The starting design was an 88-residue helical minibinder directed at a DUF5615 domain-containing protein from a Chloroflexota bacterium.

Target sequence: MRFVLDESADARLLPHLNALGHDVTRLGTDYPLGLPDHRVLAVAHEEYRILITNDTDFGELVFHHRQPHSGVILFRLGSYVPLPIRIARLDDVLHRYSDHLEEFLVVTLQRIRVRGAPLR

Starting design: NEKEEEAERQAVELVEEVSKEYGISIKEAYQIFLKLFNHIDANGYTLAAAMPIIRKLMLRYKADADKLIELFDEAKEKGEIDPAEAAQ

Predicted starting complex, target first:
Amino acid sequence: MRFVLDESADARLLPHLNALGHDVTRLGTDYPLGLPDHRVLAVAHEEYRILITNDTDFGELVFHHRQPHSGVILFRLGSYVPLPIRIARLDDVLHRYSDHLEEFLVVTLQRIRVRGAPLR
Amino acid sequence: NEKEEEAERQAVELVEEVSKEYGISIKEAYQIFLKLFNHIDANGYTLAAAMPIIRKLMLRYKADADKLIELFDEAKEKGEIDPAEAAQ
């Protein structure tokens, strides 16, 4: 699969995804620094990449502004959460939510949820 | 809210403690925690309400997730678990 990490995402997720055989790019390495969030999301969509981010502002872009995307994984984990748990959460997303990777996924310590899906 | 954020910190601390006490990886300890919490959450508990129960079960019994779930269900059936904790 194809991913992009923005500046807010844990960069240590990149070698993990590469080791699994994924094509992963990162803001600041493969793209200019300081892109506004709407440009980050647009670049991800233009390249058919799932965006991995910690920045909640992407929720507003997708749901209020209805900006198109190819998938968002929003990590809502505190800074105290160690890498092995972050990796376990990412692995859970990829294995248990494979049918939903083009949607907006919100990941906490205890839950993975598809945001914006009708509840009825 | 601050109550749920504190519960998340306590959960990470518990996982690290269980990893040391059981001699297992942090990932393995986390998977036991997560499986147990998902079962408890299905019974209406918030993380903050569930943390004292999870901590007690994981540290006292040093068991896999399936056994801890069984112990939780037994305590619930006997009325040893206060439903009011789920409202917090």
């Amino acid at each position: 699969m194809r991913f992009v990490l923005d500046e807010s995402a844990d960069a240590r997720l990149l070698p993990h995804l590469n080791a699994l055989g994924h094509d992963v790019t990162r803001l600041g390495t493969d793209y200019p620094l300081g892109l506004p969030d709407h440009r980050v999301l647009a670049v991800a969509h233009e390249e058919y990449r799932i965006l991995i981010t910690n920045d909640t502002d992407f929720g507003e872009l997708v749901f209020h502004h209805r900006q198109p995307h190819s998938g968002v994984i929003l990590f809502r984990l505190g800074s105290y959460v160690p890498l092995p748990i972050r990796i376990a959460r990412l692995d859970d997303v990829l294995h248990r939510y494979s049918d939903h990777l083009e949607e907006f996924l919100v990941v906490t310590l205890q839950r993975i949820r598809v945001r914006g899906a009708p509840l009825r | 809210n601050e109550k749920e954020e504190e519960a998340e910190r306590q959960a990470v601390e518990l996982v690290e403690e269980v990893s040391k006490e059981y001699g297992i990886s942090i990932k393995e300890a986390y998977q036991i925690f997560l499986k147990l919490f998902n079962h408890i959450d299905a019974n209406g508990y918030t993380l903050a309400a569930a943390m004292p129960i999870i901590r007690k079960l994981m540290l006292r019994y040093k068991a896999d997730a399936d056994k801890l779930i069984e112990l939780f269900d037994e305590a619930k059936e006997k009325g040893e678990i206060d439903p009011a904790e789920a409202a917090q």

All structures, and the effect of every substitution, were inferred by computation rather than measured.

The binder rested on the target through its first two helices. On helix 1, E8, R9 and V12 covered the target loop residues Y80 and L109. On helix 2, I26 and K27 lay against a target helix at P84, I85 and A88, and K27 formed a salt bridge with target D91. Binder Y30 sat among target I85, A88, R89 and L109, hydrogen bonding to R89 and the L109 backbone. Farther along, binder L34 and F37 leaned on target Q110, and binder D41 paired with target R111. This design was the first reference, meaning the best design so far, on which each step was built.

## Step 1: L47→Q

The L47→Q variant was predicted to show weaker binding than the reference. On binder helix 3, L47 had only grazed target Q110, and the variant could not be placed reliably. The leucine may have mattered more to the binder's own packing, which a polar amide could disturb.

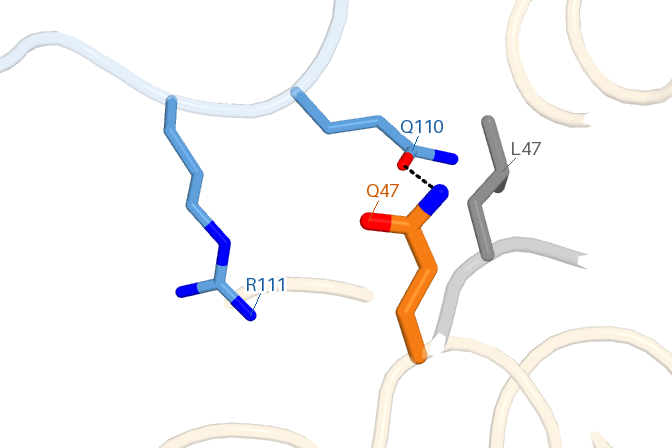
L47→Q near target Q110 and R111, with the old side chain gray, the new one orange and target residues blue. The close-ups each come from a single predicted structure, whose polar contacts are dashed; the description keeps to bonds found in a majority of the models.

## Step 2: Y30→V + L47→S

In the prediction, Y30→V + L47→S made the binder stick less tightly. Binder Y30 had filled the space among target I85, A88, R89 and L109, which valine is probably too short to span. No dependable binding arrangement emerged, and the accompanying serine on helix 3 may also have contributed.

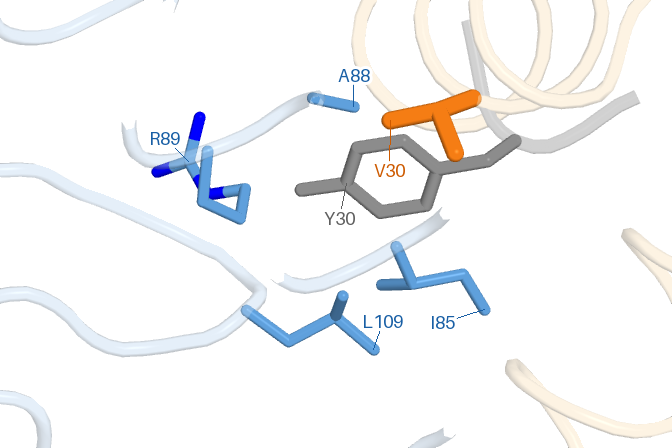
Y30→V with target I85, A88, R89 and L109.

## Step 3: A11→V + V15→T

For A11→V + V15→T, the computed strength of binding shrank. These helix 1 residues had lightly touched target L109 and I85, respectively. Both replacements are β-branched and poor helix formers, a possible cause, but the variant's placement was too uncertain to reveal new contacts.

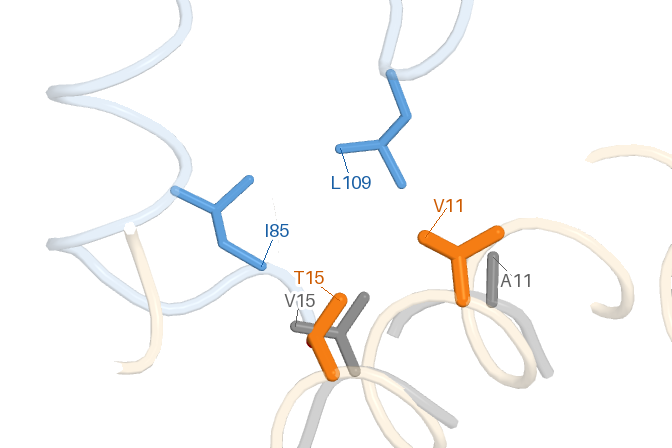
A11→V + V15→T with target I85 and L109.

## Step 4: E8→P + A11→G

The E8→P + A11→G variant was expected to bind less strongly. Binder E8 had rested on target L109, with A11 just reaching it, whereas the variant had no well-defined position. Proline interrupts helical hydrogen bonding and glycine adds flexibility, so helix 1 may have been destabilized.

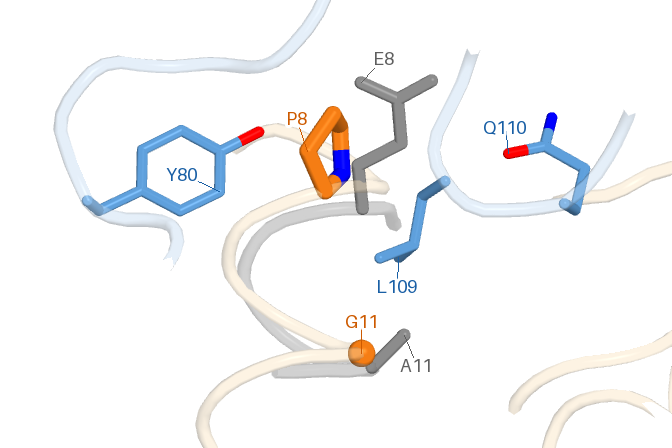
E8→P + A11→G, laid onto the earlier design's pose, with target Y80, L109 and Q110.

## Step 5: N38→H + A63→G

Computation for N38→H + A63→G gave tighter binding, and the variant became the reference. On helix 2, N38 had scarcely reached target Q110, but H38 hydrogen bonded to its backbone. Binder position 63, in a loop, had no lasting target contact before or after. The longer reach of histidine was thus the likelier explanation, although the substitutions were not tested separately.

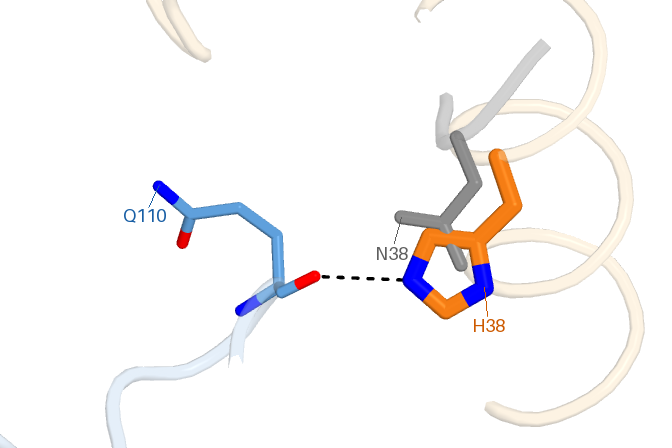
N38→H with target Q110.

## Step 6: E8→Q + Y30→F

The E8→Q + Y30→F variant showed stronger predicted binding than the reference, and both substitutions were carried forward. In the preceding design, binder E8 had touched target Y80 and L109 and hydrogen bonded to Y80 and the G78 backbone. Q8 instead lay against target L109 and Q110, hydrogen bonding to the latter.

Binder F30 kept the tyrosine's packing against target I85, A88, R89 and L109 without its hydrogen bonds. The hydroxyl may not have repaid the cost of its burial, or the neutral amide at position 8 may have suited the target loop better. Their contributions could not be separated.

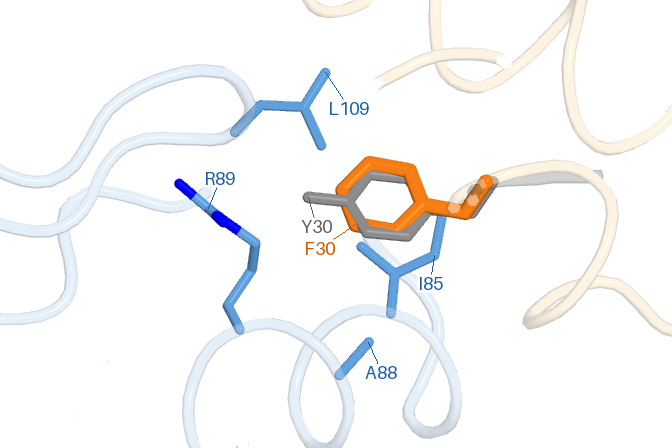
Y30→F with target I85, A88, R89 and L109.

## Step 7: I26→V + F30→N

As modelled, I26→V + F30→N made the binder stick far less tightly. Binder I26 had covered target P84 and I85, next to the site filled by F30, and the variant found no reliable fit. Shortening one side chain and making the other small and polar probably removed much of the hydrophobic centre of the interface.

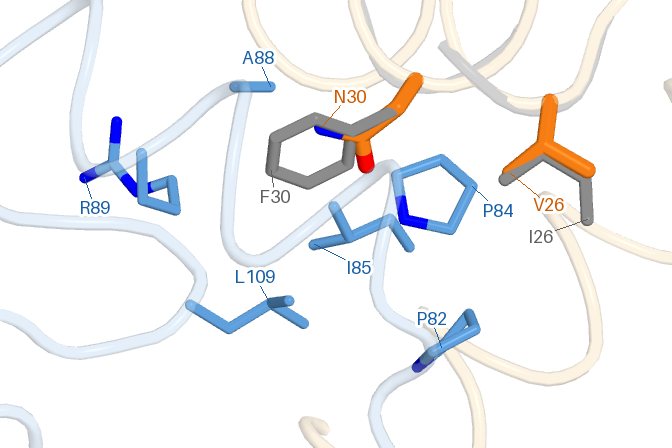
I26→V + F30→N, laid onto the earlier design's pose, with target P82, P84, I85, A88, R89 and L109.

## Step 8: D41→W

With D41→W, predicted binding strength fell sharply. On helix 2, D41 had formed a salt bridge with target R111, which a bulky, uncharged tryptophan cannot do. The variant's position was unresolved, so lost charge pairing and crowding both remained plausible causes.

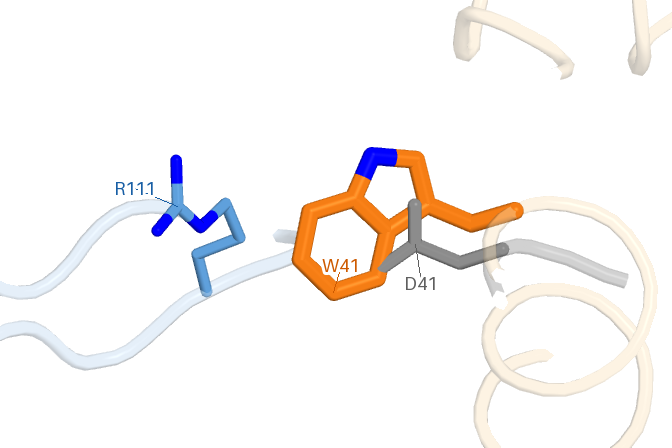
D41→W with target R111.

## Step 9: I26→A + F37→L

The I26→A + F37→L variant was predicted to bind much less strongly. Binder A26 still met target P84 but no longer reached I85, while L37 retained the phenylalanine's contact with target Q110.

Elsewhere, binder V12 moved from target L109 to P82, and binder V15 met target I85. Target Q110 gained a hydrogen bond from binder D41 but lost its bond to Q8 and its packing with L34. These changes suggested that the smaller side chains let the binder settle into a poorer position.

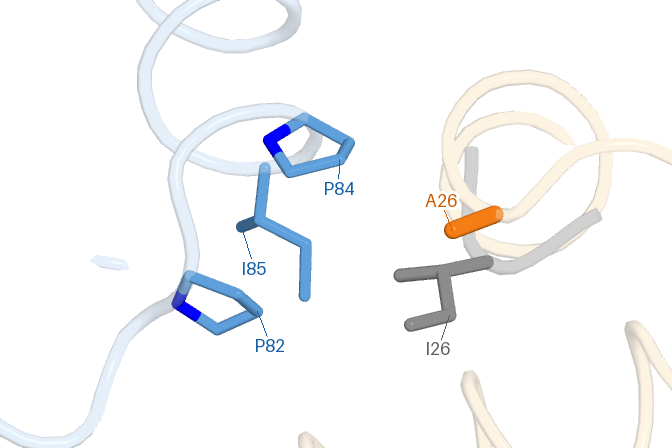
I26→A with target P82, P84 and I85.

## Step 10: I53→Y

Computed binding for I53→Y was essentially unaltered, and the reference was retained. Neither side chain at this helix 3 position made sustained contact with the target, which probably explained why the larger ring was tolerated.

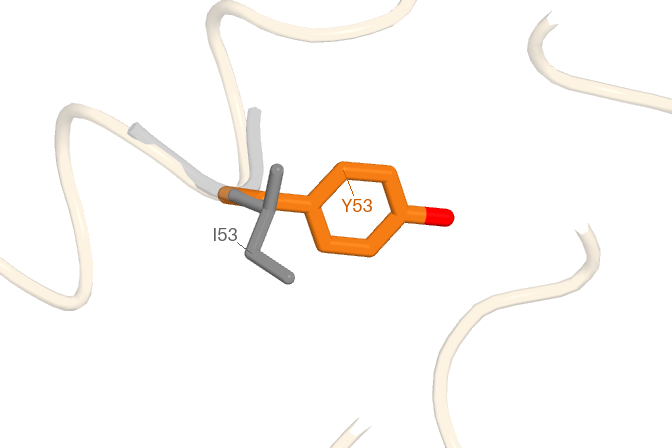
I53→Y, with no target residue close enough to be drawn.

## Step 11: Q31→E

The Q31→E variant was expected to show stronger binding than the reference, and replaced it. On helix 2, Q31 had brushed target A88, and E31 made no persistent target contact, so the contacts did not explain the gain. Longer-range electrostatics or a steadier helix were possibilities.

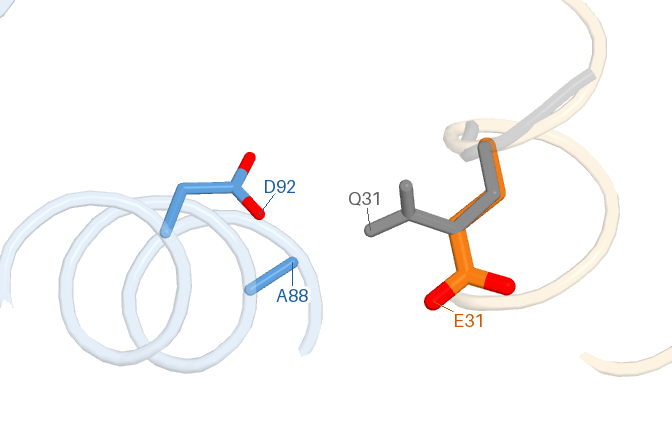
Q31→E with target A88 and D92.

## Step 12: V12→L

V12→L made the modelled binder hold the target far less tightly. On helix 1, V12 had fitted among target Y80, I85 and L109. Leucine kept Y80 and L109 but touched V81 in place of I85, and binder I26 came away from target P84. The site appeared to be closely sized, with even a modestly larger side chain disturbing the neighbouring helix.

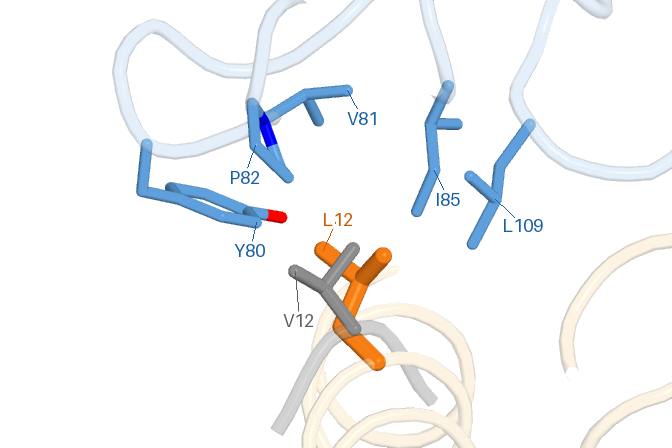
V12→L with target Y80, V81, P82, I85 and L109.

## Step 13: F30→L

For F30→L, the predicted strength of binding dropped steeply. Leucine only skimmed target I85, A88, R89 and L109, against which the ring had packed. Binder Q8 also lost its contact with target L109 and its hydrogen bond to Q110. Hydrophobicity alone seemed insufficient here without the reach and broad face of a ring.

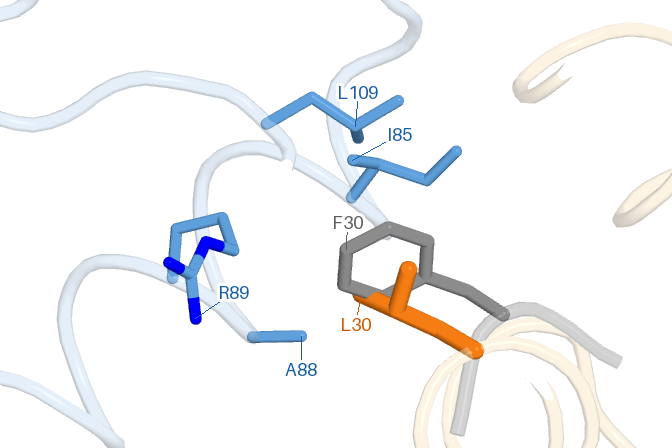
F30→L with target I85, A88, R89 and L109.

## Step 14: E16→K + D66→N

The E16→K + D66→N variant was predicted to bind about as strongly as the reference and was not adopted. On helix 1, K16 lay against target P82, which E16 had hardly reached. Position 66 on binder helix 4 had no stable target contact in either form. The added packing at the rim apparently offered little.

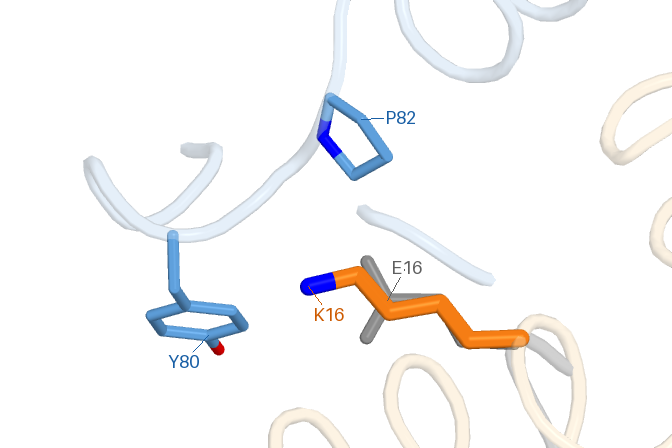
E16→K with target Y80 and P82.

## Step 15: E16→K + I53→Y

Computation for E16→K + I53→Y gave roughly unchanged binding, and the reference stood. Binder K16 again met target P82, while Y53 remained outside the interface. The same result with a different partner substitution suggested that this edge accepted either charge at position 16.

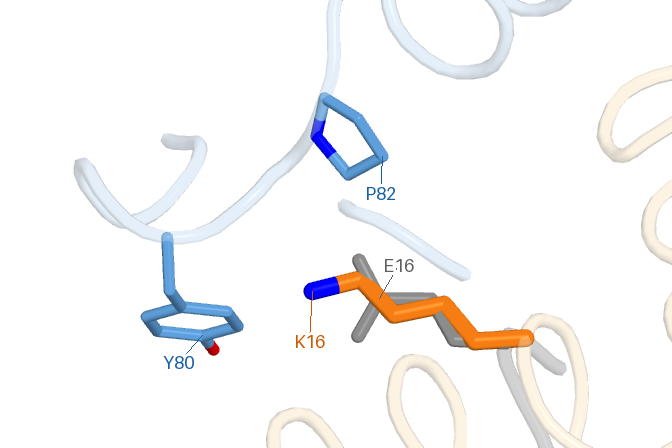
E16→K beside target Y80 and P82.

## Step 16: Q8→E + F30→Y

The Q8→E + F30→Y variant showed far weaker predicted binding than the reference. Binder Y30 regained its hydrogen bonds to target R89 and the L109 backbone. Binder E8 touched target L109 and Q110 but lacked the glutamine's hydrogen bond to Q110. This reversal agreed with step 6 and indicated that extra hydrogen bonds need not improve a design, although it again left open which position mattered more.

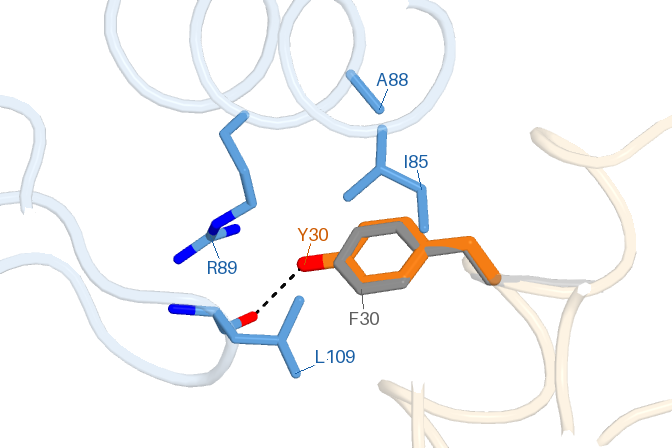
F30→Y with target I85, A88, R89 and L109.

## Step 17: E4→W + R9→N

E4→W + R9→N was predicted to make the binder stick much less tightly. On helix 1, E4 had hydrogen bonded to target Q110, whereas W4 merely grazed target R76. Binder R9 had packed against target Y80 and shared a backbone hydrogen bond with it, but N9 made only slight contact. The bond from binder Q8 to target Q110 and the packing of binder V12 on target Y80 also disappeared. Together, the substitutions seemed to loosen helix 1 from both target loops.

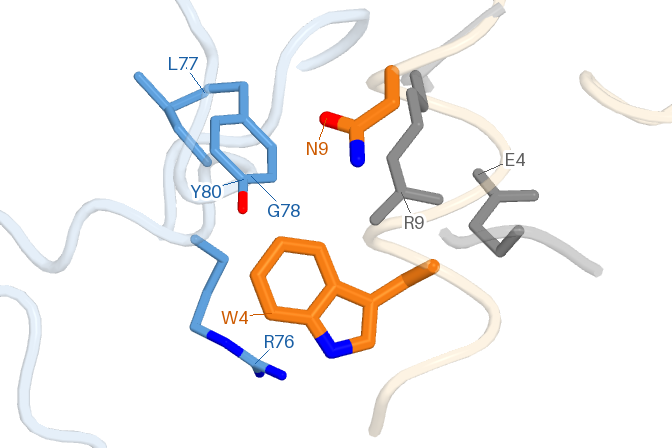
E4→W + R9→N, with the old binder laid onto the new pose, beside target R76, L77, G78 and Y80.

## Final design

The best design was the reference established in step 11. It carried E8→Q + Y30→F + Q31→E + N38→H + A63→G, had a confidently modelled interface, and was predicted to bind far better than the starting design.

Final sequence: NEKEEEAQRQAVELVEEVSKEYGISIKEAFEIFLKLFHHIDANGYTLAAAMPIIRKLMLRYKGDADKLIELFDEAKEKGEIDPAEAAQ

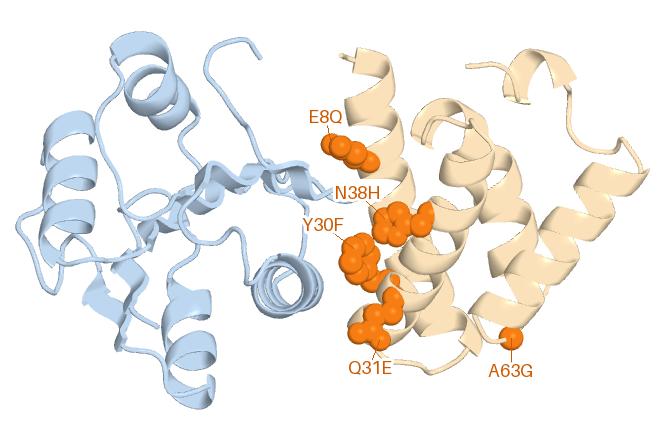
The final complex, with the target pale blue, the binder pale orange and side chains that differ from the start as orange spheres.

## What the predictions favored

The predictions favored a closely fitted hydrophobic centre over target I85 and L109, with phenylalanine at binder position 30, valine at 12 and isoleucine at 26. Leucine was strongly disfavored at both 30 and 12. Smaller residues at 26 also fared poorly, though only paired substitutions tested them.

Around this centre, the favored binder held target Q110 through hydrogen bonds from E4, Q8 and H38 and packing from L34 and F37. Its long R9 side chain lay on target Y80, while its K27 and D41 supplied opposite charges to target D91 and R111. Q8 with F30 was preferred to E8 with Y30, and glutamate was preferred to glutamine at 31 for no evident structural reason.

The substitutions tried at binder positions 16, 53 and 66 made little difference. The predictions argued against resizing the central side chains, replacing the acid at 41 with a bulky neutral residue, and making position 47 polar. On the evidence of paired substitutions, they also argued against placing poor helix formers in helix 1 or giving up its contacts with target Y80 and Q110.